# Substitutions in an antibody Fv against a PRC-barrel protein

The binder covered a mixed surface of the PRC-barrel domain-containing protein from Sorangium cellulosum: several strand residues, short helical stretches and a proline-rich loop near the C-terminus.

Target: MRLTYEQDVRGHSVVDAEGSVIGEVEQLYLDSESMRLAGLRIKLRSEAAEVLGVQHGLFRAGFLDVPAEAIQSLGQAVVLRIQARTLLTPPVSGRPGSPS

Starting Fv: VH: QVQLQQSGAEVKKPGESLKISCKGSGYSFSDSFIGWVRQMPGKGLEWMGIIYTRDSGTRYSPSFQGQVTISADKSISTAYMQWSSLKASDTAMYYCARMPLGLFIIPIFEGGKNTYIWGQGTMVTVSS VL: DIQMTQSPSTLSASVGDRVTITCRASQSIVFLLAWYQQKPGKAPKLLIYQASRRQSGVPSRFSGSESGTEFTLTISSLQPDDFATYYCQQYYNLPLTFGQGTKLEIK

The predicted pose of the binder on its target:
């Protein structure tokens, strides 16, 4: 249980449970009551944003917020406990791209 | 500040129709999952179905598919459950609730505006 | 469908006791599990979501944990207000499913 500074994590690649690089860390979130890591904002690669159905374009990146519980490790890369497809559109929505 | 207010208790006869309501207050209704839960007297909780209020997409438990209709009217922040023909076995408490589903609405990122709360329940009694 | 097997069905304990209630999922739900408290005649109240996060206003004596497909609700020092029925619920995939419930009775 060691402290990790934001500078040691921001900009690092984010890799899902299958080893796919989905983007990089844009921002950390802290729980203001406990001062613990609450989650991450991920700046998605265009390919990952397209697969996940996250809106993006030539002039703006797609972003995704992931809760701290989804993080397996914080190191040279941030490794997630989940596959990228687990971050799919709501299963009750009419949006395409939900495999389950 | 999110509240779910359900319509009052109902006493009905078998074969009658019924529509009960669940009115939300606050922004959470306009982009939330509203689920319906049955609790028969003395029994546990049974998920009946869910609606995504943004686009009215619905999904039902296999046990309730075809037996009830879930809908919503965003203009008045209200979700509904409707039976076309009630049975005595429909006697139960019915709750609506703002429910989590997957990672699509994460309360910690919504700054406390999106609490997972339950309505007070609507008791439905169906008897001859 | 994902089945949630909750145990025990009934638990008797004294004020001040540490109690644990367990749910096992029939398949992986990662961390997408909630714990609810229900008192007689009242609607359920969310205690824990994402397996371990307390809902706002829930006392710190309530905690949740996960190990594989097993999830545990712990009350570190039981209070008189804690007698109720407790339910787990997975929200990983549809249909959403509840455990059978655990009635906590205080001696």
């Amino acid at each position: 249980m060691r402290l990790t500074y934001e500078q040691d994590v921001r900009g690092h690649s984010v890799v899902d449970a299958e080893g796919s690089v989905i983007g990089e860390v844009e921002q950390l979130y802290l729980d203001s009551e406990s001062m613990r890591l609450a989650g991450l904002r991920i700046k998605l690669r265009s390919e990952a944003a397209e697969v996940l159905g996250v809106q993006h374009g030539l002039f703006r990146a797609g972003f995704l917020d992931v809760p701290a519980e989804a993080i397996q490790s914080l190191g040279q890369a941030v490794v997630l406990r989940i596959q990228a497809r687990t971050l799919l559109t709501p299963p009750v929505s009419g949006r395409p791209g939900s495999p389950s | 500040q999110v509240q779910l207010q359900q319509s009052g208790a109902e006493v009905k006869k078998p074969g009658e129709s019924l529509k009960i309501s669940c009115k939300g207050s606050g922004y959470s209704f306009s982009d939330s999952f509203i689920g319906w839960v049955r609790q028969m007297p003395g029994k546990g909780l049974e998920w009946m179905g869910i609606i995504y209020t943004r686009d009215s997409g619905t999904r039902y438990s296999p046990s309730f598919q075809g037996q009830v209709t879930i809908s919503a009217d965003k203009s008045i922040s209200t979700a509904y459950m409707q039976w076309s023909s009630l049975k005595a076995s429909d006697t139960a408490m019915y709750y609506c609730a703002r429910m989590p589903l997957g990672l699509f609405i994460i309360p910690i990122f919504e700054g406390g505006k999106n609490t997972y709360i339950w309505g007070q329940g609507t008791m439905v009694t169906v008897s001859s | 469908d994902i089945q949630m097997t909750q145990s025990p069905s009934t638990l008797s304990a004294s004020v001040g006791d540490r109690v644990t209630i367990t749910c096992r999922a029939s398949q992986s739900i990662v961390f997408l599990l909630a714990w609810y408290q229900q008192k007689p005649g009242k609607a359920p109240k969310l205690l824990i979501y994402q397996a371990s996060r307390r809902q706002s206003g829930v006392p710190s004596r309530f905690s949740g944990s996960e190990s594989g497909t097993e999830f545990t609700l712990t009350i570190s020092s039981l209070q008189p207000d804690d007698f109720a029925t407790y339910y787990c619920q997975q929200y990983y995939n549809l249909p959403l499913t509840f455990g059978q419930g655990t009635k906590l009775e205080i001696k």

HC and LC mark the binder's heavy and light chains, each numbered sequentially. All complexes were modelled, so structures and binding outcomes alike were predictions rather than measurements.

At the start, HC CDR-H3 reached from target Tyr29 and Ala38 across Pro67 to Pro91, while CDR-H1 and CDR-H2 met the loop around target Val92. LC Arg53 and LC Glu66 formed salt bridges with target Glu69 and Arg81, respectively. Each mutant was compared with its parent, the best design so far, and only improvements were carried forward.

## Isoleucine in place of HC Leu103, glutamine in place of HC Phe104

These CDR-H3 substitutions improved predicted binding, and the mutant became the parent. Isoleucine kept leucine's packing against target Pro67 and Leu87. Phenylalanine had lain along target residues 87 to 91, whereas glutamine hydrogen-bonded to the backbone of target Asp65 and Leu87, and the pose shifted. An amide suits exposed backbone, though neither substitution was tested alone.

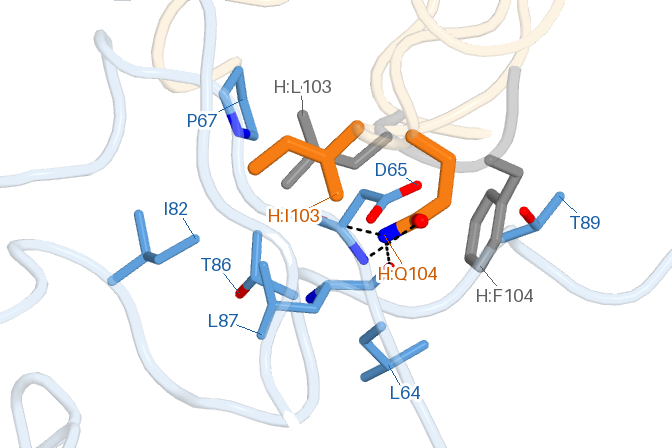
Isoleucine and glutamine (orange) in place of HC Leu103 and Phe104 (gray), with target Asp65, Pro67 and Leu87 (blue). Here and below, any dashes link polar atoms that lie close in one sampled model; the text follows the consensus of the predictions, so the two can differ.

## Isoleucine in place of HC Leu101, tyrosine in place of HC Ile108

For this pair, the prediction was weaker binding. HC Ile101 still met target Thr89 and Pro90, but position 108 traded target Ala38 for Tyr29 and Asp31, and LC Arg53 lost its hydrogen bond to the target Ala38 backbone. Either substitution could have been responsible.

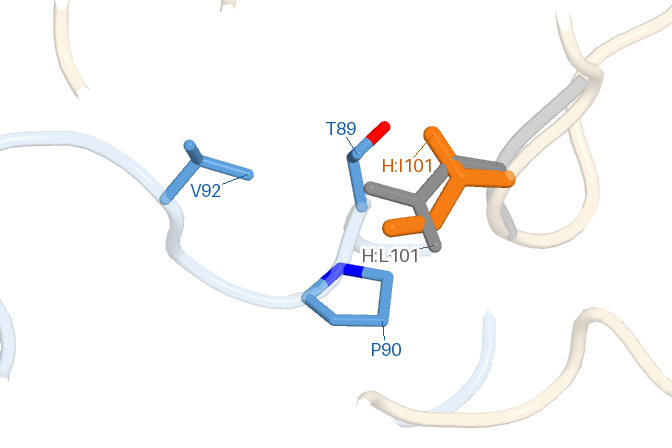
Isoleucine in place of HC Leu101, with target Thr89, Pro90 and Val92.

## Tyrosine in place of HC Asp55

What this CDR-H2 substitution did was weaken predicted binding greatly. Aspartate had no stable contact in the parent. Tyrosine reached target Ser93, but the pose moved, separating HC Leu101 from target Thr89 and breaking the hydrogen bond from LC Arg53 to target Ala38.

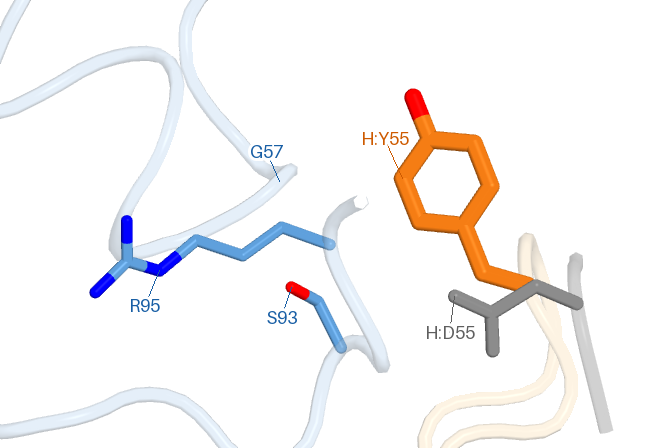
Tyrosine in place of HC Asp55, with target Gly57, Ser93 and Arg95.

## Asparagine in place of LC Leu94

Modelled binding strength for this CDR-L3 mutant was lower than the parent's. Leucine had packed against target Val92, while asparagine only grazed Pro91 and Val92. A new hydrogen bond between LC Ser56 and target Glu33 apparently did not repay the lost nonpolar contact.

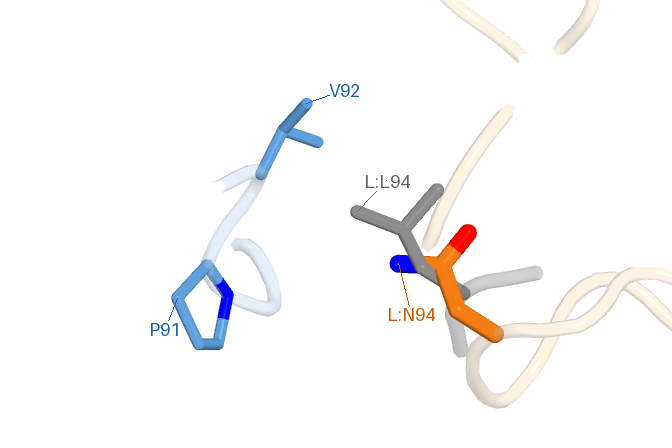
Asparagine in place of LC Leu94, with target Pro91 and Val92.

## Lysine in place of HC Gln104

With lysine here, the Fv was expected to bind far less strongly, and it could not be placed reliably. Glutamine had bonded to the backbone of target Asp65 and Leu87. Lysine adds charge and cannot accept hydrogen bonds, so it may have been unable to do the same.

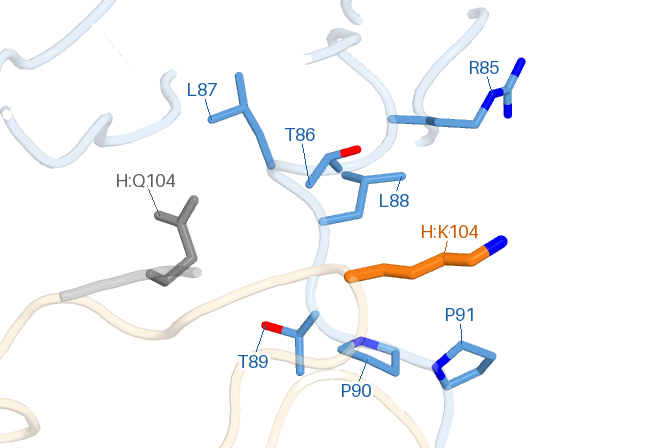
Lysine in place of HC Gln104, laid onto the parent's pose, with target residues Arg85 to Pro91.

## Glutamate in place of HC Thr58, threonine in place of HC Leu101

Together, these made predicted binding far worse and left the pose uncertain. HC Thr58 had only brushed target Val92 and Ser93, whereas HC Leu101 had rested on target Thr89 and Pro90. Lost packing was a plausible cause, but the added charge could not be excluded.

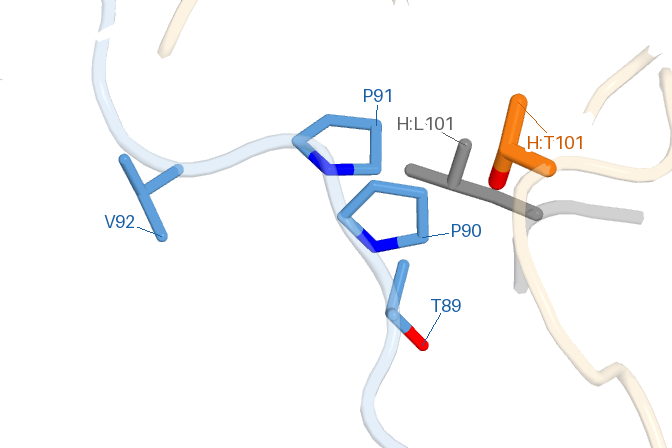
Threonine in place of HC Leu101, with target residues Thr89 to Val92.

## Valine in place of LC Leu94

The computed verdict on valine was weaker binding. Unlike leucine, it kept no hold on target Val92, and HC Leu101 lost target Thr89, although LC Ser56 again bonded to target Glu33. Taken with asparagine, this suggested that leucine's reach mattered, since nonpolar character alone was insufficient.

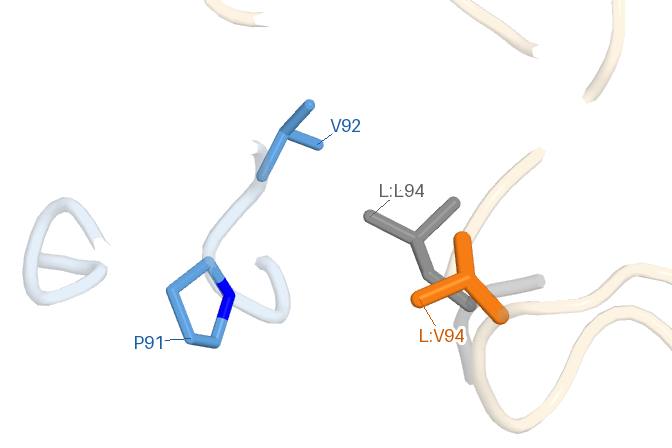
Valine in place of LC Leu94, with target Pro91 and Val92.

## Aspartate in place of LC Ser52

The effect of aspartate was to weaken predicted binding sharply. This CDR-L2 serine had sat just within reach of target Glu69. Repulsion between carboxylates was a possible explanation, but no dependable pose emerged to support it.

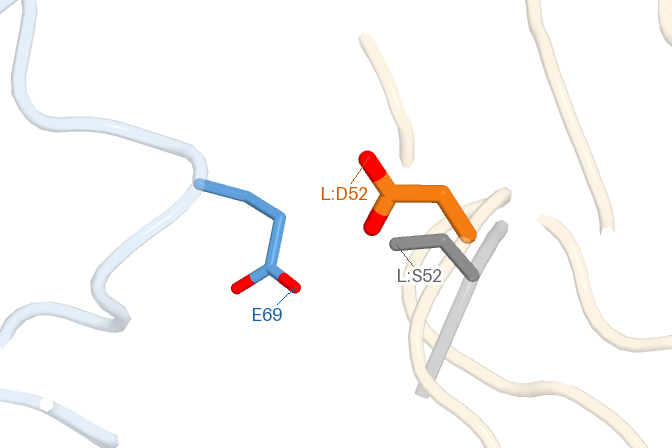
Aspartate in place of LC Ser52, with target Glu69.

## Methionine in place of HC Phe33

Predicted affinity for this CDR-H1 mutant fell far below the parent's. The ring had pressed against target Thr89 and Val92, while methionine found no lasting contact. The pose shifted, and HC Leu101 and LC Leu94 lost those same two residues, respectively, suggesting that the rigid ring had supported the shared packing.

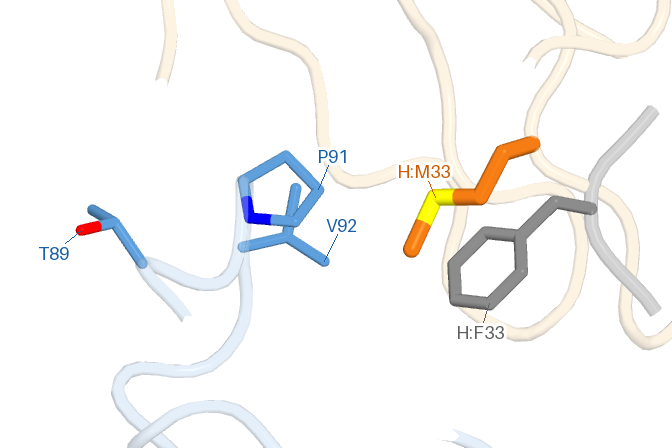
Methionine in place of HC Phe33, with target Thr89, Pro91 and Val92.

## Tryptophan in place of LC Ser52

Given tryptophan here, the Fv was predicted to bind much less strongly. The indole packed against target Glu69, which serine had scarcely reached, and HC Phe109 gained target Ala38. These added contacts did not explain the decline.

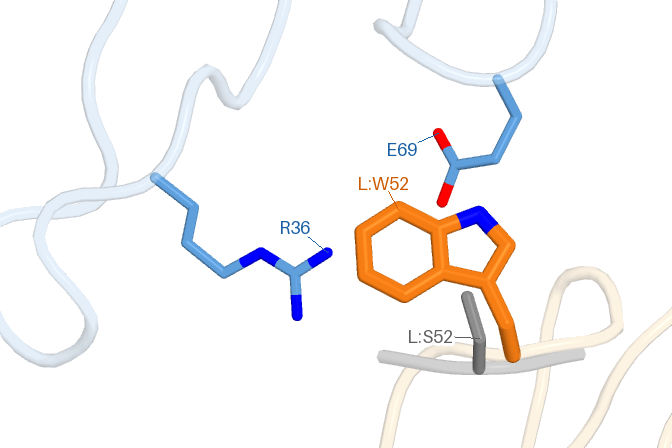
Tryptophan in place of LC Ser52, with target Arg36 and Glu69.

## Glutamine in place of LC Phe31

This CDR-L1 substitution made modelled binding far worse, with no trustworthy pose. Phenylalanine had spanned target Pro67, Glu69, Ala70 and Arg81, a patch that a flexible polar side chain probably covered poorly.

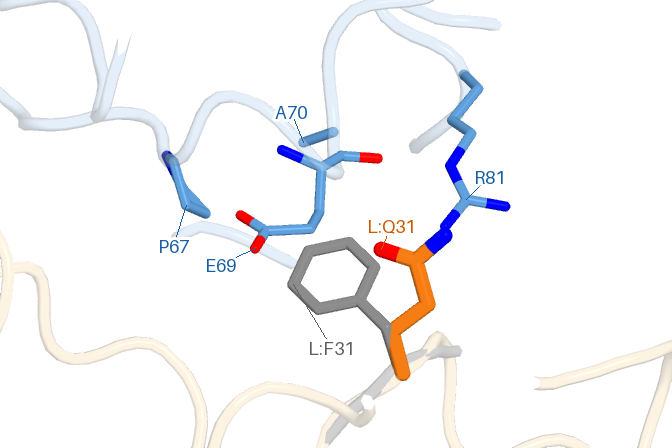
Glutamine in place of LC Phe31, laid onto the parent's pose, with target Pro67, Glu69, Ala70 and Arg81.

## Arginine in place of HC Ile50, glutamate in place of LC Ser52

The prediction for this pair was greatly weakened binding, and the complex was unresolved. The original residues had lightly touched target Val92 and Glu69, respectively. A charge beside valine or an acid beside glutamate could each have been costly.

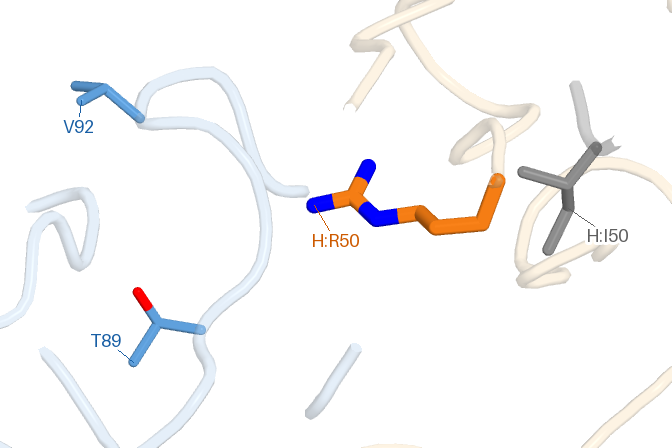
Arginine in place of HC Ile50, with target Thr89 and Val92.

## Leucine in place of HC Asp55

What leucine did was reduce predicted binding steeply. Neither side chain held a consistent target contact, yet the pose moved, LC Leu94 left target Val92, and LC Arg53 lost its hydrogen bond to target Ala38. As with tyrosine, the result hinted at an indirect role for aspartate, perhaps in loop shape or electrostatics.

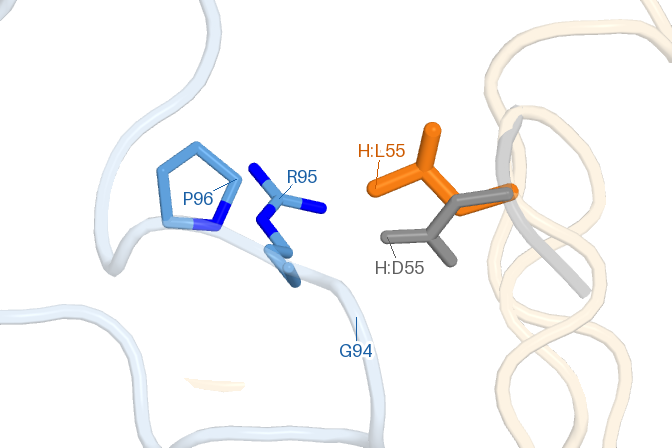
Leucine in place of HC Asp55, with target Gly94, Arg95 and Pro96.

## Aspartate in place of HC Ile108, leucine in place of LC Phe31

Computed binding strength was far lower for this mutant, whose placement was uncertain. One substitution put charge where isoleucine had met target Ala38, and the other removed the ring covering target Pro67, Glu69, Ala70 and Arg81. Their effects could not be separated.

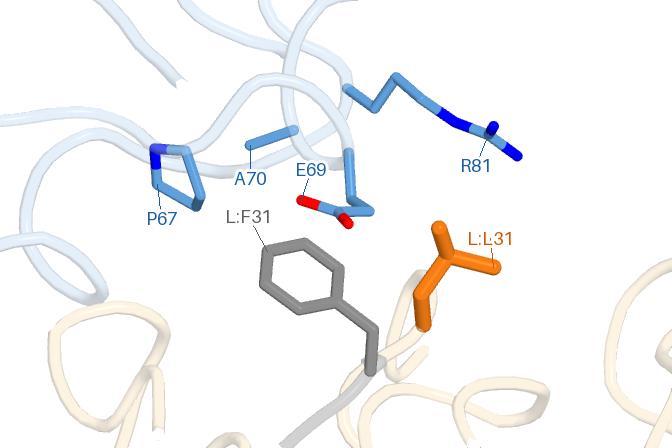
Leucine in place of LC Phe31, with target Pro67, Glu69, Ala70 and Arg81.

## Tyrosine in place of HC Leu101

With tyrosine here, the Fv was expected to bind more strongly, and it became the parent. Leucine had packed against target Thr89 and Pro90. Tyrosine lay against Pro90 and Val92 and hydrogen-bonded to the Pro91 backbone. Proline-rich loops offer nonpolar rings and free carbonyls, which probably suited an aromatic side chain bearing a hydroxyl. The pose shifted, and LC Phe31 lost target Pro67.

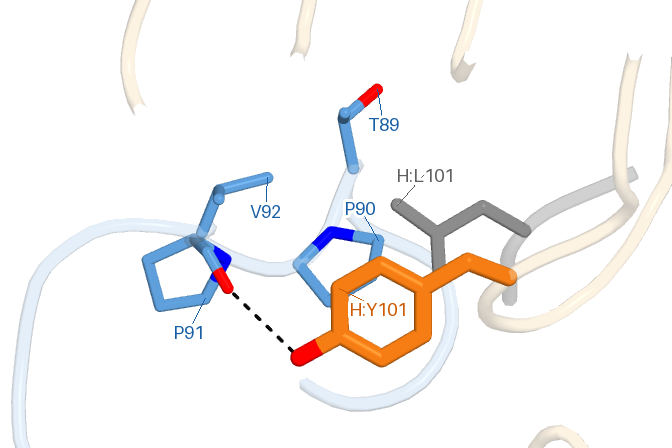
Tyrosine in place of HC Leu101, with target residues Thr89 to Val92.

## Tyrosine in place of LC Gln50

This CDR-L2 substitution improved predicted binding and was carried forward. Glutamine had packed against target Glu69 alone, while tyrosine also covered Pro67. LC Phe31 regained target Pro67, and the HC Gln104 backbone hydrogen bonds, not steady in the immediate parent, reappeared. HC Ile105 lost target Asp65 and Pro67, but aromatic packing around the proline may have outweighed that.

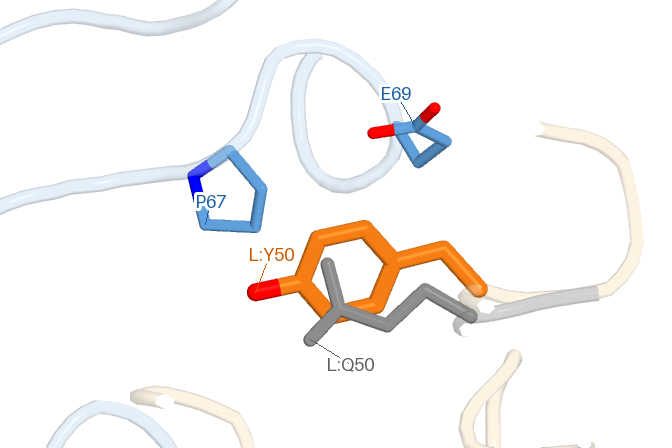
Tyrosine in place of LC Gln50, with target Pro67 and Glu69.

## Tryptophan in place of LC Phe31, asparagine in place of LC Ser56

The computed verdict on this pair was much weaker binding. Tryptophan retained target Pro67, Glu69 and Ala70 and added a hydrogen bond to the Glu69 backbone, while asparagine lacked serine's faint contact with target Glu33. The contacts did not account for so large a loss.

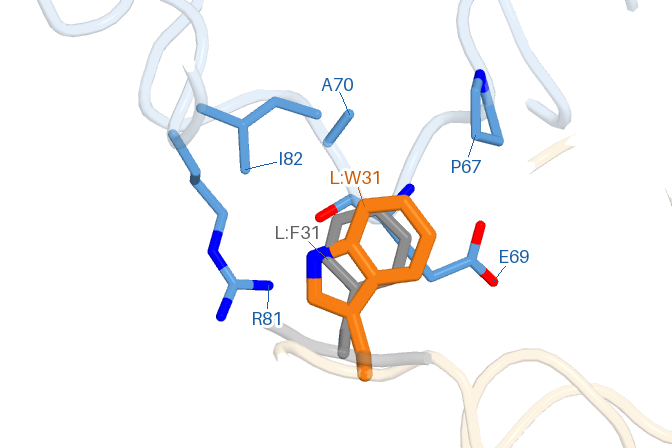
Tryptophan in place of LC Phe31, with target Pro67, Glu69, Ala70 and Arg81.

## Tyrosine in place of LC Phe31

The effect of this added hydroxyl was to weaken predicted binding greatly. The ring kept target Pro67, Glu69 and Ala70 and gained Arg81. Despite extra packing elsewhere, HC Tyr101 and HC Gln104 lost their backbone hydrogen bonds to target Pro91 and Asp65, respectively, which may have mattered more.

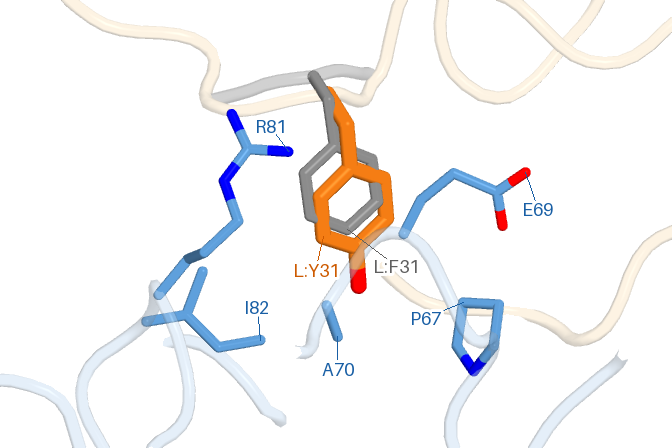
Tyrosine in place of LC Phe31, with target Pro67, Glu69, Ala70 and Arg81.

## The final design and its interface

The best design carried HC Tyr101, HC Ile103, HC Gln104 and LC Tyr50, and was predicted to bind far better than the starting Fv.

Final Fv: VH: QVQLQQSGAEVKKPGESLKISCKGSGYSFSDSFIGWVRQMPGKGLEWMGIIYTRDSGTRYSPSFQGQVTISADKSISTAYMQWSSLKASDTAMYYCARMPYGIQIIPIFEGGKNTYIWGQGTMVTVSS VL: DIQMTQSPSTLSASVGDRVTITCRASQSIVFLLAWYQQKPGKAPKLLIYYASRRQSGVPSRFSGSESGTEFTLTISSLQPDDFATYYCQQYYNLPLTFGQGTKLEIK

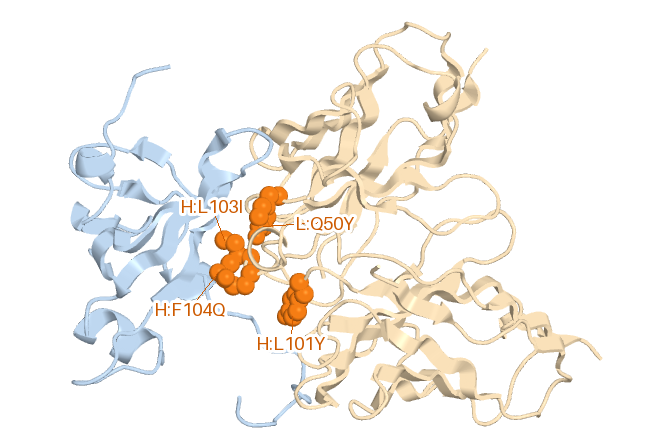
The final complex, with the target pale blue, the binder pale orange and the substituted side chains as orange spheres.

Along target residues 89 to 92, the predictions favored phenylalanine at HC 33, a hydrogen-bonding tyrosine at HC 101 and leucine's nonpolar reach at LC 94. Around target Pro67, they favored phenylalanine at LC 31 and tyrosine at LC 50, along with aliphatic HC Ile103 paired with the backbone-binding amide of HC Gln104. HC Ile108 and HC Phe109 covered target Tyr29, and the salt bridges from LC Arg53 and LC Glu66 persisted.

The predictions disfavored lysine at HC 104, shorter side chains at LC 94, acidic or bulky ones at LC 52, and large hydrophobic replacements for HC Asp55. Every mutant that replaced LC Phe31 fared much worse, even with another aromatic ring. Overall, they favored closely fitted packing combined with hydrogen bonds to the target's backbone, and extra contact alone was no guarantee of improvement.